# Reshaping a nanobody surface against ACR

The target is ACR, a protein from Varibaculum; the sequence shown may be only one domain of it.

ACR sequence, numbered from its first residue: MKQVKKATIPLELTGLGSSEGDSKTWQLQVTLPKAIGTEDMAVPAGQSLELQLLAVAISEGVSLSVNGAARAEGKCVRCLQPLEKSLDFSLSRVYYYPEELAHLLNEVSDDSSVYADLDEAYQVQPDSRLDLEPLLIDAIVPQIPYSVLCSPDCPGLCPECGIMLAKAEAGHHHEKIDPRWSVLANLFDEQEKKDE

Starting nanobody, numbered sequentially along the chain: QVQLVESGGGLVQAGGSLRLSCAASGFTVTNNLMAWYRQAPGKEREWVAAILPGGDITRYADSVKGRFTISRDNAKNTVYLQMNSLKPEDTAVYYCNVKGFEGLEPGDEYWGQGTQVTVSA

Modelled complex:
Amino acid sequence: MKQVKKATIPLELTGLGSSEGDSKTWQLQVTLPKAIGTEDMAVPAGQSLELQLLAVAISEGVSLSVNGAARAEGKCVRCLQPLEKSLDFSLSRVYYYPEELAHLLNEVSDDSSVYADLDEAYQVQPDSRLDLEPLLIDAIVPQIPYSVLCSPDCPGLCPECGIMLAKAEAGHHHEKIDPRWSVLANLFDEQEKKDE
Amino acid sequence: QVQLVESGGGLVQAGGSLRLSCAASGFTVTNNLMAWYRQAPGKEREWVAAILPGGDITRYADSVKGRFTISRDNAKNTVYLQMNSLKPEDTAVYYCNVKGFEGLEPGDEYWGQGTQVTVSA
Repeated sequence: MKQVKKATIPLELTGLGSSEGDSKTWQLQVTLPKAIGTEDMAVPAGQSLELQLLAVAISEGVSLSVNGAARAEGKCVRCLQPLEKSLDFSLSRVYYYPEELAHLLNEVSDDSSVYADLDEAYQVQPDSRLDLEPLLIDAIVPQIPYSVLCSPDCPGLCPECGIMLAKAEAGHHHEKIDPRWSVLANLFDEQEKKDE
Repeated sequence: QVQLVESGGGLVQAGGSLRLSCAASGFTVTNNLMAWYRQAPGKEREWVAAILPGGDITRYADSVKGRFTISRDNAKNTVYLQMNSLKPEDTAVYYCNVKGFEGLEPGDEYWGQGTQVTVSA
């Protein structure tokens, strides 16, 4: 017997009619139990999200749409300054009734690309609940920048001393030594530094 | 101001076709649930078709599947209902509908004034 996965962020479908085309909206505050994001930037656990939800009853399940905003936290990948970004997100997904999902998955064929987005997490649960977590992950993660930067032109840190180049005095520099001479540079490292 | 204005209704013989238009203003049709309903004299208003937010997912009442197609043109902020193989039982006032979601008050529902479709035998 397959174990029923417990919803991490449950949505009760109470009040949504069963006739095709019936719909219901919610305006909810949801506290995230787990962080959502990437290695470089995430919406932290414990943040309260204000969500707008629209559910539409269809023959194979429930179409759920979400709009919301979140504040993600991270560090600039170049200068390591902490930063926040406001993320707006919007996504729609179909949650399938278990029998409909099983039917669709059993139609394995050359249409595997059509079913690549089918996820058992997008399933109407036996107690008429939906888990919002997968929808929120799929809505939020794509809004996080590939490169997390405090500015598009962040100069980063000085590789020699670690100072933030954006805050460094004009003319900040260190002498560069040709790698072919690195052996000699070790002998003189403590005695002499050249201005550049 | 939110407005939905239907057009394209008229008189047509059975087997014919009509295309209804719903021009929207005060919101965008792209990420809202847009639907068509109809009401025949003496009957309750019934759902006909919907186009779901965020994609091309469409759904139809059983009585119109295979004959009607809902679509939208985001650039014109307009939703269409292409009605083919019309039958006398399709005679009704057709209404455009939006349920508030993006750019609208949550939970609000908006209707157009309707356009008459009459299918003669």

All poses, contacts and rankings described here are computed by a structure prediction model, not measured, and real binding may differ.

## P53V and F101G

The first variant puts valine at P53 in CDR2 and glycine at F101 in CDR3. It ranks far lower than the starting design, which stays the parent sequence. In the parent sequence, P53 lies against the target's L54 and S65, and its backbone hydrogen-bonds to the target's S92. F101 covers a wide patch: Q52, L53, L54, S65, V66 and N67. With both swaps in place the model finds no pose it trusts, so the new contacts cannot be read. Glycine has no side chain with which to cover that patch, which may be part of the problem, but the pair was tested together and the blame cannot be divided.

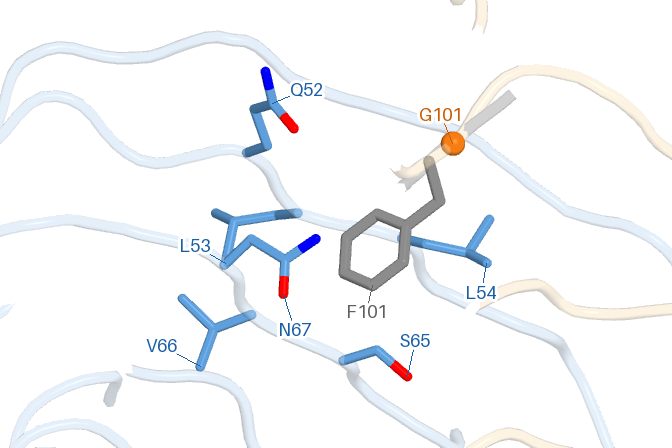
F101G beside the target's Q52, L53, L54, S65, V66 and N67, laid onto the earlier pose, with the old side chain gray, the new one orange and the target blue. Here and below, any dashes link polar atoms that lie close in one sampled model; the discussion ignores those that don't recur across predictions.

## G100R and G107Q

Here two CDR3 glycines are replaced, G100 by arginine and G107 by glutamine. The predicted effect is strongly negative, and the parent sequence is unchanged. G100 only grazes the target's T25, while the backbone of G107 hydrogen-bonds to that same residue. The variant yields no reliable placement on the target. A likely reason is that both positions gain long, polar side chains where the parent sequence has none, leaving less room and less freedom in the loop.

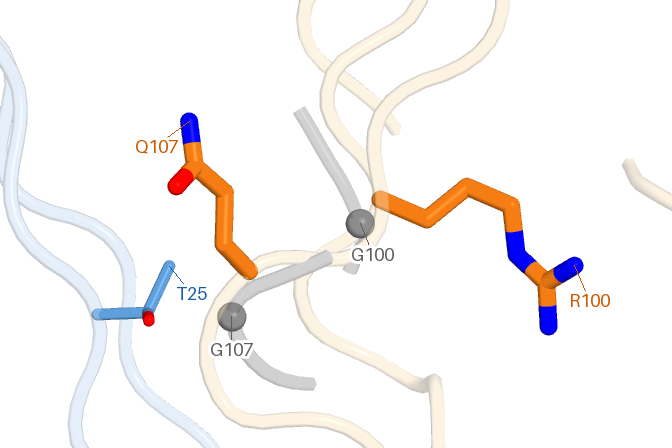
G107Q and G100R near the target's T25.

## G55L and E102V

This variant places leucine at G55 in CDR2 and valine at E102 in CDR3. It ranks higher, and both swaps are carried forward. G55 makes no lasting contact with the target, whereas L55 rests against the target's S92. E102 has only slight contact with N67 and S90; V102 settles against N67. Elsewhere, R59 now reaches the target's E20, while L33 loses its contact with L54. The gain plausibly comes from adding nonpolar surface and removing a negative charge that has no partner among the listed contacts. How much each swap contributes is unknown.

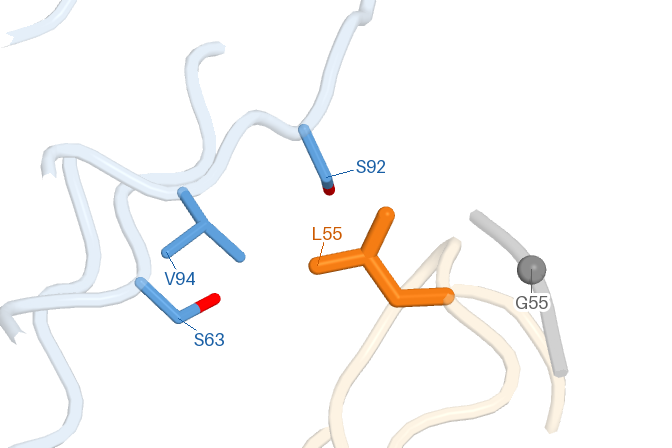
G55L with the target's S63, S92 and V94.

## L33T and F101L

Threonine replaces L33 in CDR1, and leucine replaces F101 in CDR3. This variant ranks far lower, so the parent sequence keeps both original residues. There, L33 packs against the target's V56, and F101 spans Q52, L53, L54, S65, V66 and N67. The model no longer settles on a confident arrangement. Threonine is smaller and more polar than leucine, so it probably suits the greasy V56 less well. F101L may also contribute, since leucine is smaller than phenylalanine, but nothing here separates the two.

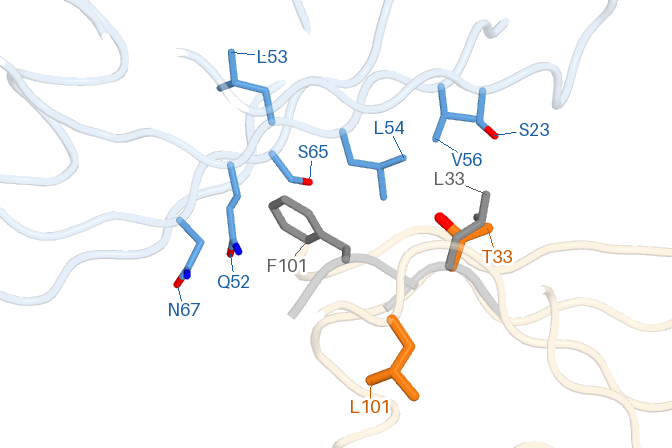
F101L and L33T, laid onto the earlier pose, with the target's S23, Q52, L53, L54, V56, S65 and N67.

## G100E and G107F

The two CDR3 glycines change again, this time to glutamate at G100 and phenylalanine at G107. The variant ranks lower, though its pose survives, and the parent sequence stands. Both glycines had only light contact with the target's T25. E100 makes no steady contact, while F107 lies against T25 and Q52. The added contact therefore does not explain the lower rank. One possibility is that side chains at these glycines strain the loop, a cost that a contact list would not show.

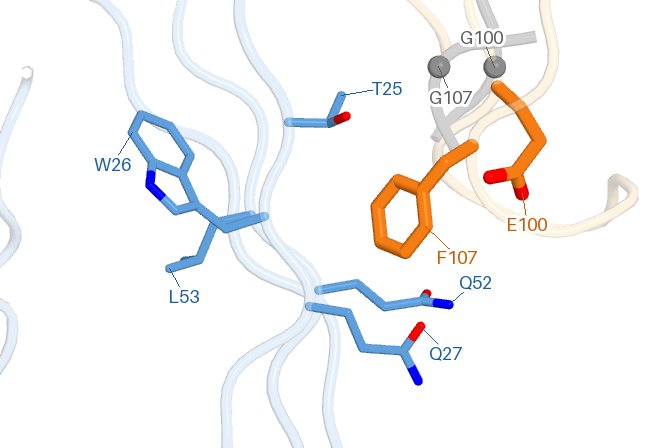
G107F and G100E with the target's T25, W26, Q27, Q52 and L53.

## L52F

A single swap in CDR2 exchanges L52 for phenylalanine. The predicted effect is negative, and L52 is retained. Leucine packs against the target's V56; F52 keeps that contact and adds S63, while L33 regains L54. Against these gains, R59 loses its contact with the target's E20. Because this swap stands alone, the lower rank belongs to it. The larger aromatic ring may fit less comfortably than leucine, even though it touches more of the target.

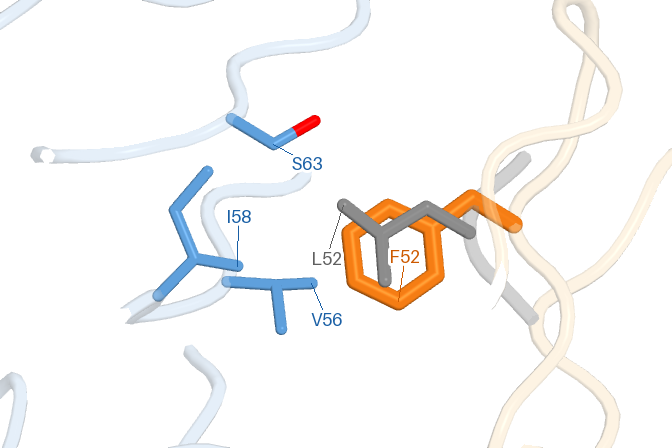
L52F with the target's V56, I58 and S63.

## P53T and L55I

Two CDR2 positions change together: P53 becomes threonine and L55 becomes isoleucine. The result ranks far lower, and neither swap is kept. In the parent sequence, P53 packs on the target's L54 and its backbone hydrogen-bonds to S92, the residue that L55 also covers. The variant gives no dependable pose. Isoleucine is as greasy as leucine and the same size, so lost hydrophobicity at position 55 is an unlikely cause. Losing proline's rigidity at position 53 is a more natural suspect, though still unproven.

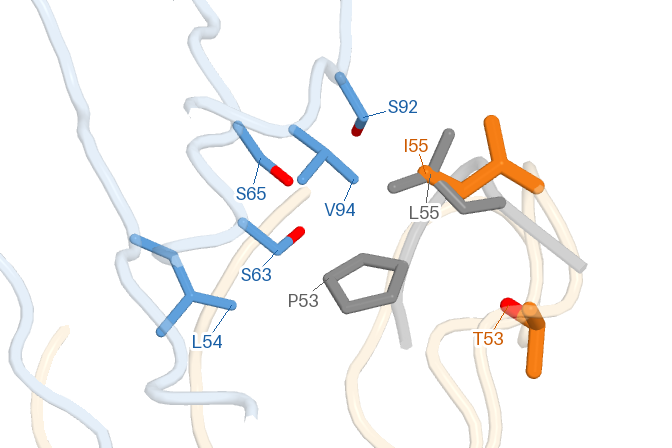
L55I and P53T, laid onto the earlier pose, with the target's L54, S63, S65, S92 and V94.

## P53G and L55M

The same two positions now receive glycine at P53 and methionine at L55. Again the variant falls far below the parent sequence, which is left as it was. The contacts at stake are the same: P53 with the target's L54 and S92, and L55 with S92. The model cannot place the binder with confidence. Glycine is the most flexible residue and proline the most rigid, so a looser CDR2 is a reasonable inference, but the methionine swap could also matter.

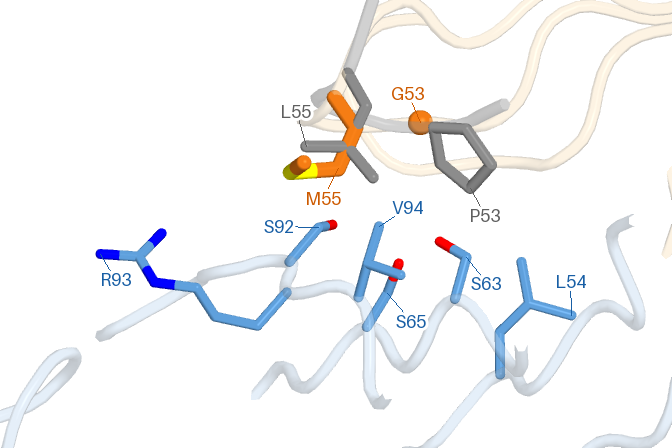
L55M and P53G with the target's L54, S63, S65, S92, R93 and V94.

## L52Y and P106S

Tyrosine takes the place of L52 in CDR2, and serine that of P106 in CDR3. The pair ranks far lower and is dropped. L52 packs on the target's V56, and P106 lightly touches T25, Q27 and Q52. No trustworthy pose emerges with both changes. Each swap introduces a hydroxyl group, and tyrosine is also much bulkier than leucine, which may suit the nonpolar V56 poorly. The separate effects remain unresolved.

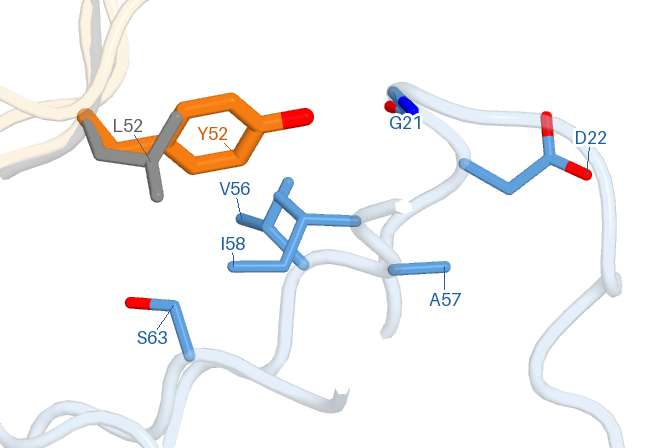
L52Y, laid onto the earlier pose, with the target's G21, D22, V56, A57, I58 and S63.

## F101V and P106I

In CDR3, F101 becomes valine and P106 becomes isoleucine. This variant ranks higher and becomes the new parent sequence. V101 gives up most of the broad surface that F101 covered, keeping L54 and gaining a hydrogen bond from its own backbone to the target's N67. I106 turns the faint touches of P106 into firm packing on T25, Q27 and Q52. L33 also recovers L54, and K99 recovers a hydrogen bond to S23. The likeliest reading is that the nonpolar contact lost at 101 is made up at 106, but the swaps were not tested apart.

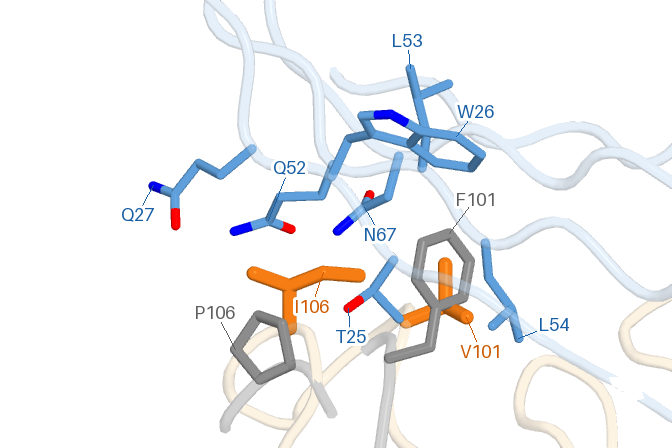
F101V and P106I with the target's T25, W26, Q27, Q52, L53, L54 and N67.

## L52A and L55M

Two CDR2 leucines are replaced, L52 by alanine and L55 by methionine. The predicted effect is strongly negative, and both leucines stay. L52 packs on the target's V56 and L55 on S92. The changed binder has no confident position on the target. Alanine is far smaller than leucine and probably leaves V56 poorly covered; whether methionine adds to the harm is unclear.

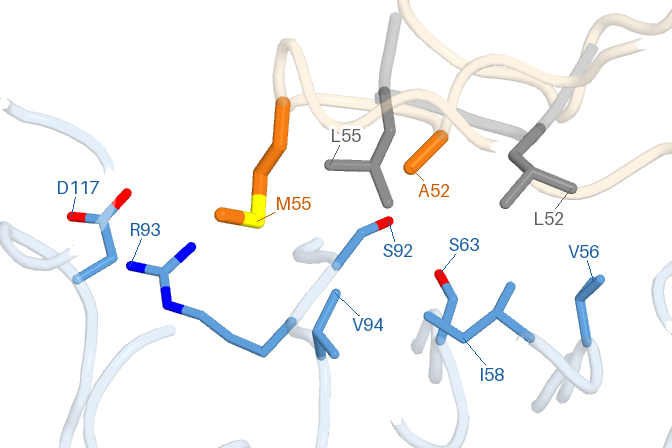
L55M and L52A with the target's V56, I58, S63, S92, R93, V94 and D117.

## R59L

Leucine replaces R59 in CDR2, with nothing else changed. The variant ranks higher, and L59 is carried forward. R59 forms salt bridges with the target's E20 and E60 and packs on I58. L59 gives up both salt bridges but packs on E20 and I58. The binder's K65 now forms a salt bridge with E20, and I106 adds L53 to its contacts. A plausible explanation is that leucine suits I58 without the cost of stripping water from a charged group, while K65 still answers the charge of E20.

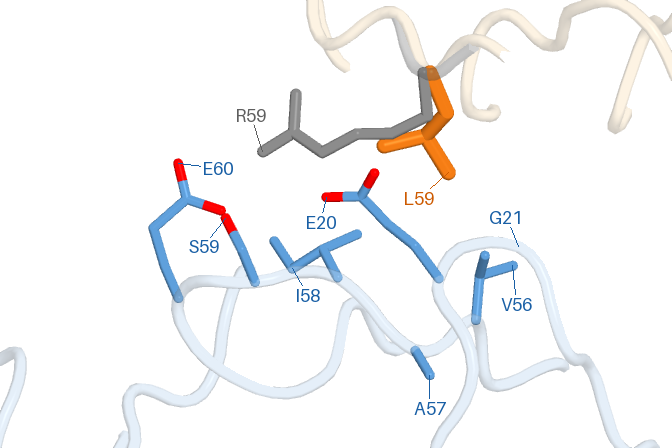
R59L with the target's E20, G21, V56, A57, I58, S59 and E60.

## P53H and K99H

Histidine is placed at both P53 in CDR2 and K99 in CDR3. The variant ranks far lower, leaving the parent sequence intact. The backbone at P53 hydrogen-bonds to the target's S92, and K99 hydrogen-bonds to S23. With two histidines, the model offers no pose worth trusting. Histidine is shorter than lysine and may not reach S23 as well, but the change at P53 is an equally open explanation.

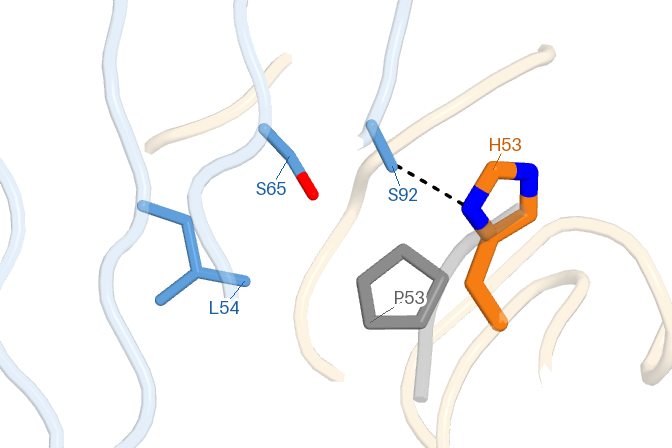
P53H with the target's L54, S65 and S92.

## L52I

L52 in CDR2 becomes isoleucine, a swap made alone. It ranks about level with the parent sequence, which is kept. I52 packs on the target's V56 just as L52 does. L55 gains contact with R93, while L59 loses E20. Leucine and isoleucine match in size and greasiness, which fits the absence of a clear difference.

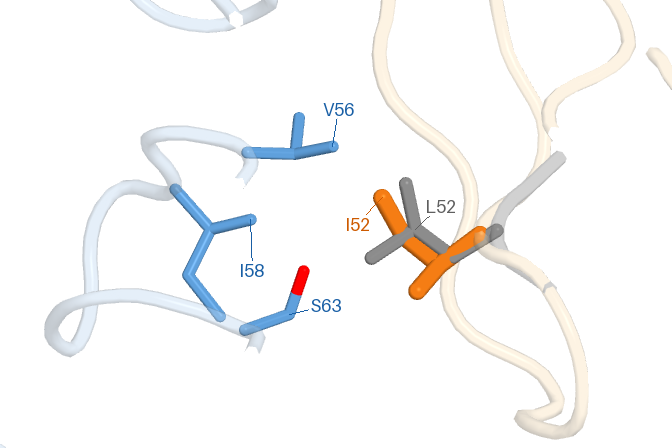
L52I with the target's V56, I58 and S63.

## P53Y and V102Y

Tyrosine replaces both P53 in CDR2 and V102 in CDR3. This variant ranks far lower and is not adopted. The backbone hydrogen bond from position 53 to the target's S92 disappears, and Y53 merely brushes that residue. Y102 moves from N67 to S90. W47 gains E20, and I106 gains L54 and V66, but L33 and L52 both lose V56, and V101 loses L54. Two bulky rings have probably shifted the binder out of its earlier fit, though which one matters more is unknown.

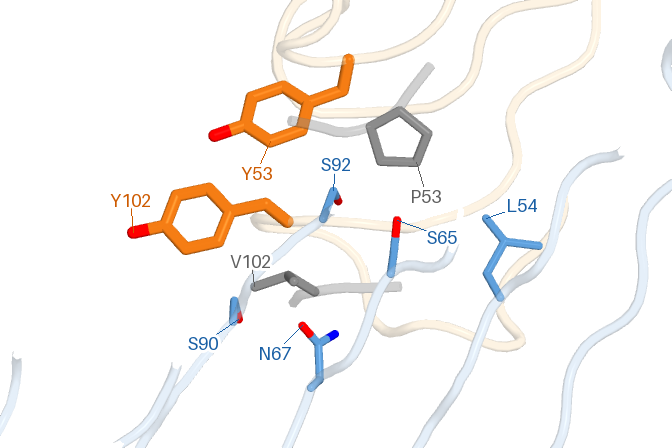
P53Y and V102Y with the target's L54, S65, N67, S90 and S92.

## The best design

The highest-ranked design is the parent sequence completed by R59L. It carries G55L, E102V, F101V, P106I and R59L, ranks far above the starting nanobody, and has a confident predicted interface.

Final nanobody: QVQLVESGGGLVQAGGSLRLSCAASGFTVTNNLMAWYRQAPGKEREWVAAILPGLDITLYADSVKGRFTISRDNAKNTVYLQMNSLKPEDTAVYYCNVKGVVGLEIGDEYWGQGTQVTVSA

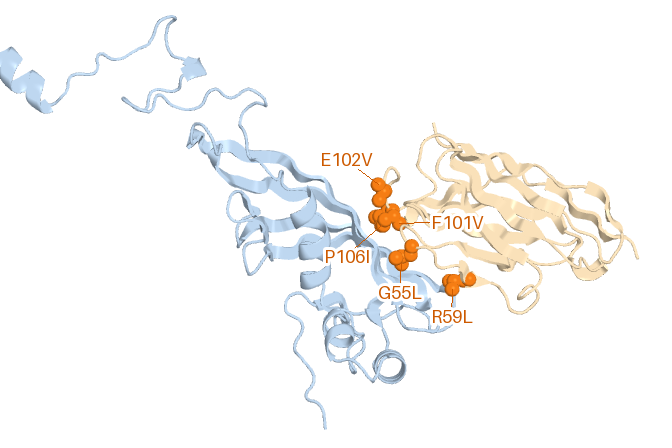
The whole final complex, with the target pale blue, the binder pale orange and the side chains that differ from the start shown as orange spheres.

## What ACR wants from a binder

The predictions favor a largely nonpolar binder surface, held in place by a few polar contacts. At position 52, a medium-sized aliphatic residue suits the target's V56: leucine and isoleucine rank alike, and phenylalanine alone ranks lower. Tyrosine and alanine also fare badly there, but only alongside other swaps. At 59, leucine over I58 is favored above arginine, the clearest single improvement, with K65 supplying a charge partner for E20.

Keep P53, whose backbone hydrogen-bonds to S92. Valine, threonine, glycine, histidine and tyrosine all accompany large losses, although never as lone swaps. Leucine at 55 is the safest choice beside S92, and L33 and K99 are best left alone, with the same caution about paired changes.

In CDR3, valine at 101 and isoleucine at 106 work as a pair, the first reaching L54 and N67, the second T25, Q52 and L53. Valine at 102 packs on N67 and arrived in a favorable pair; tyrosine there came with a large loss. Avoid side chains at G100 and G107, where both pairs tested rank lower. More contact is not a reliable guide by itself: F107 and F52 each touch more of the target, yet their variants fall behind.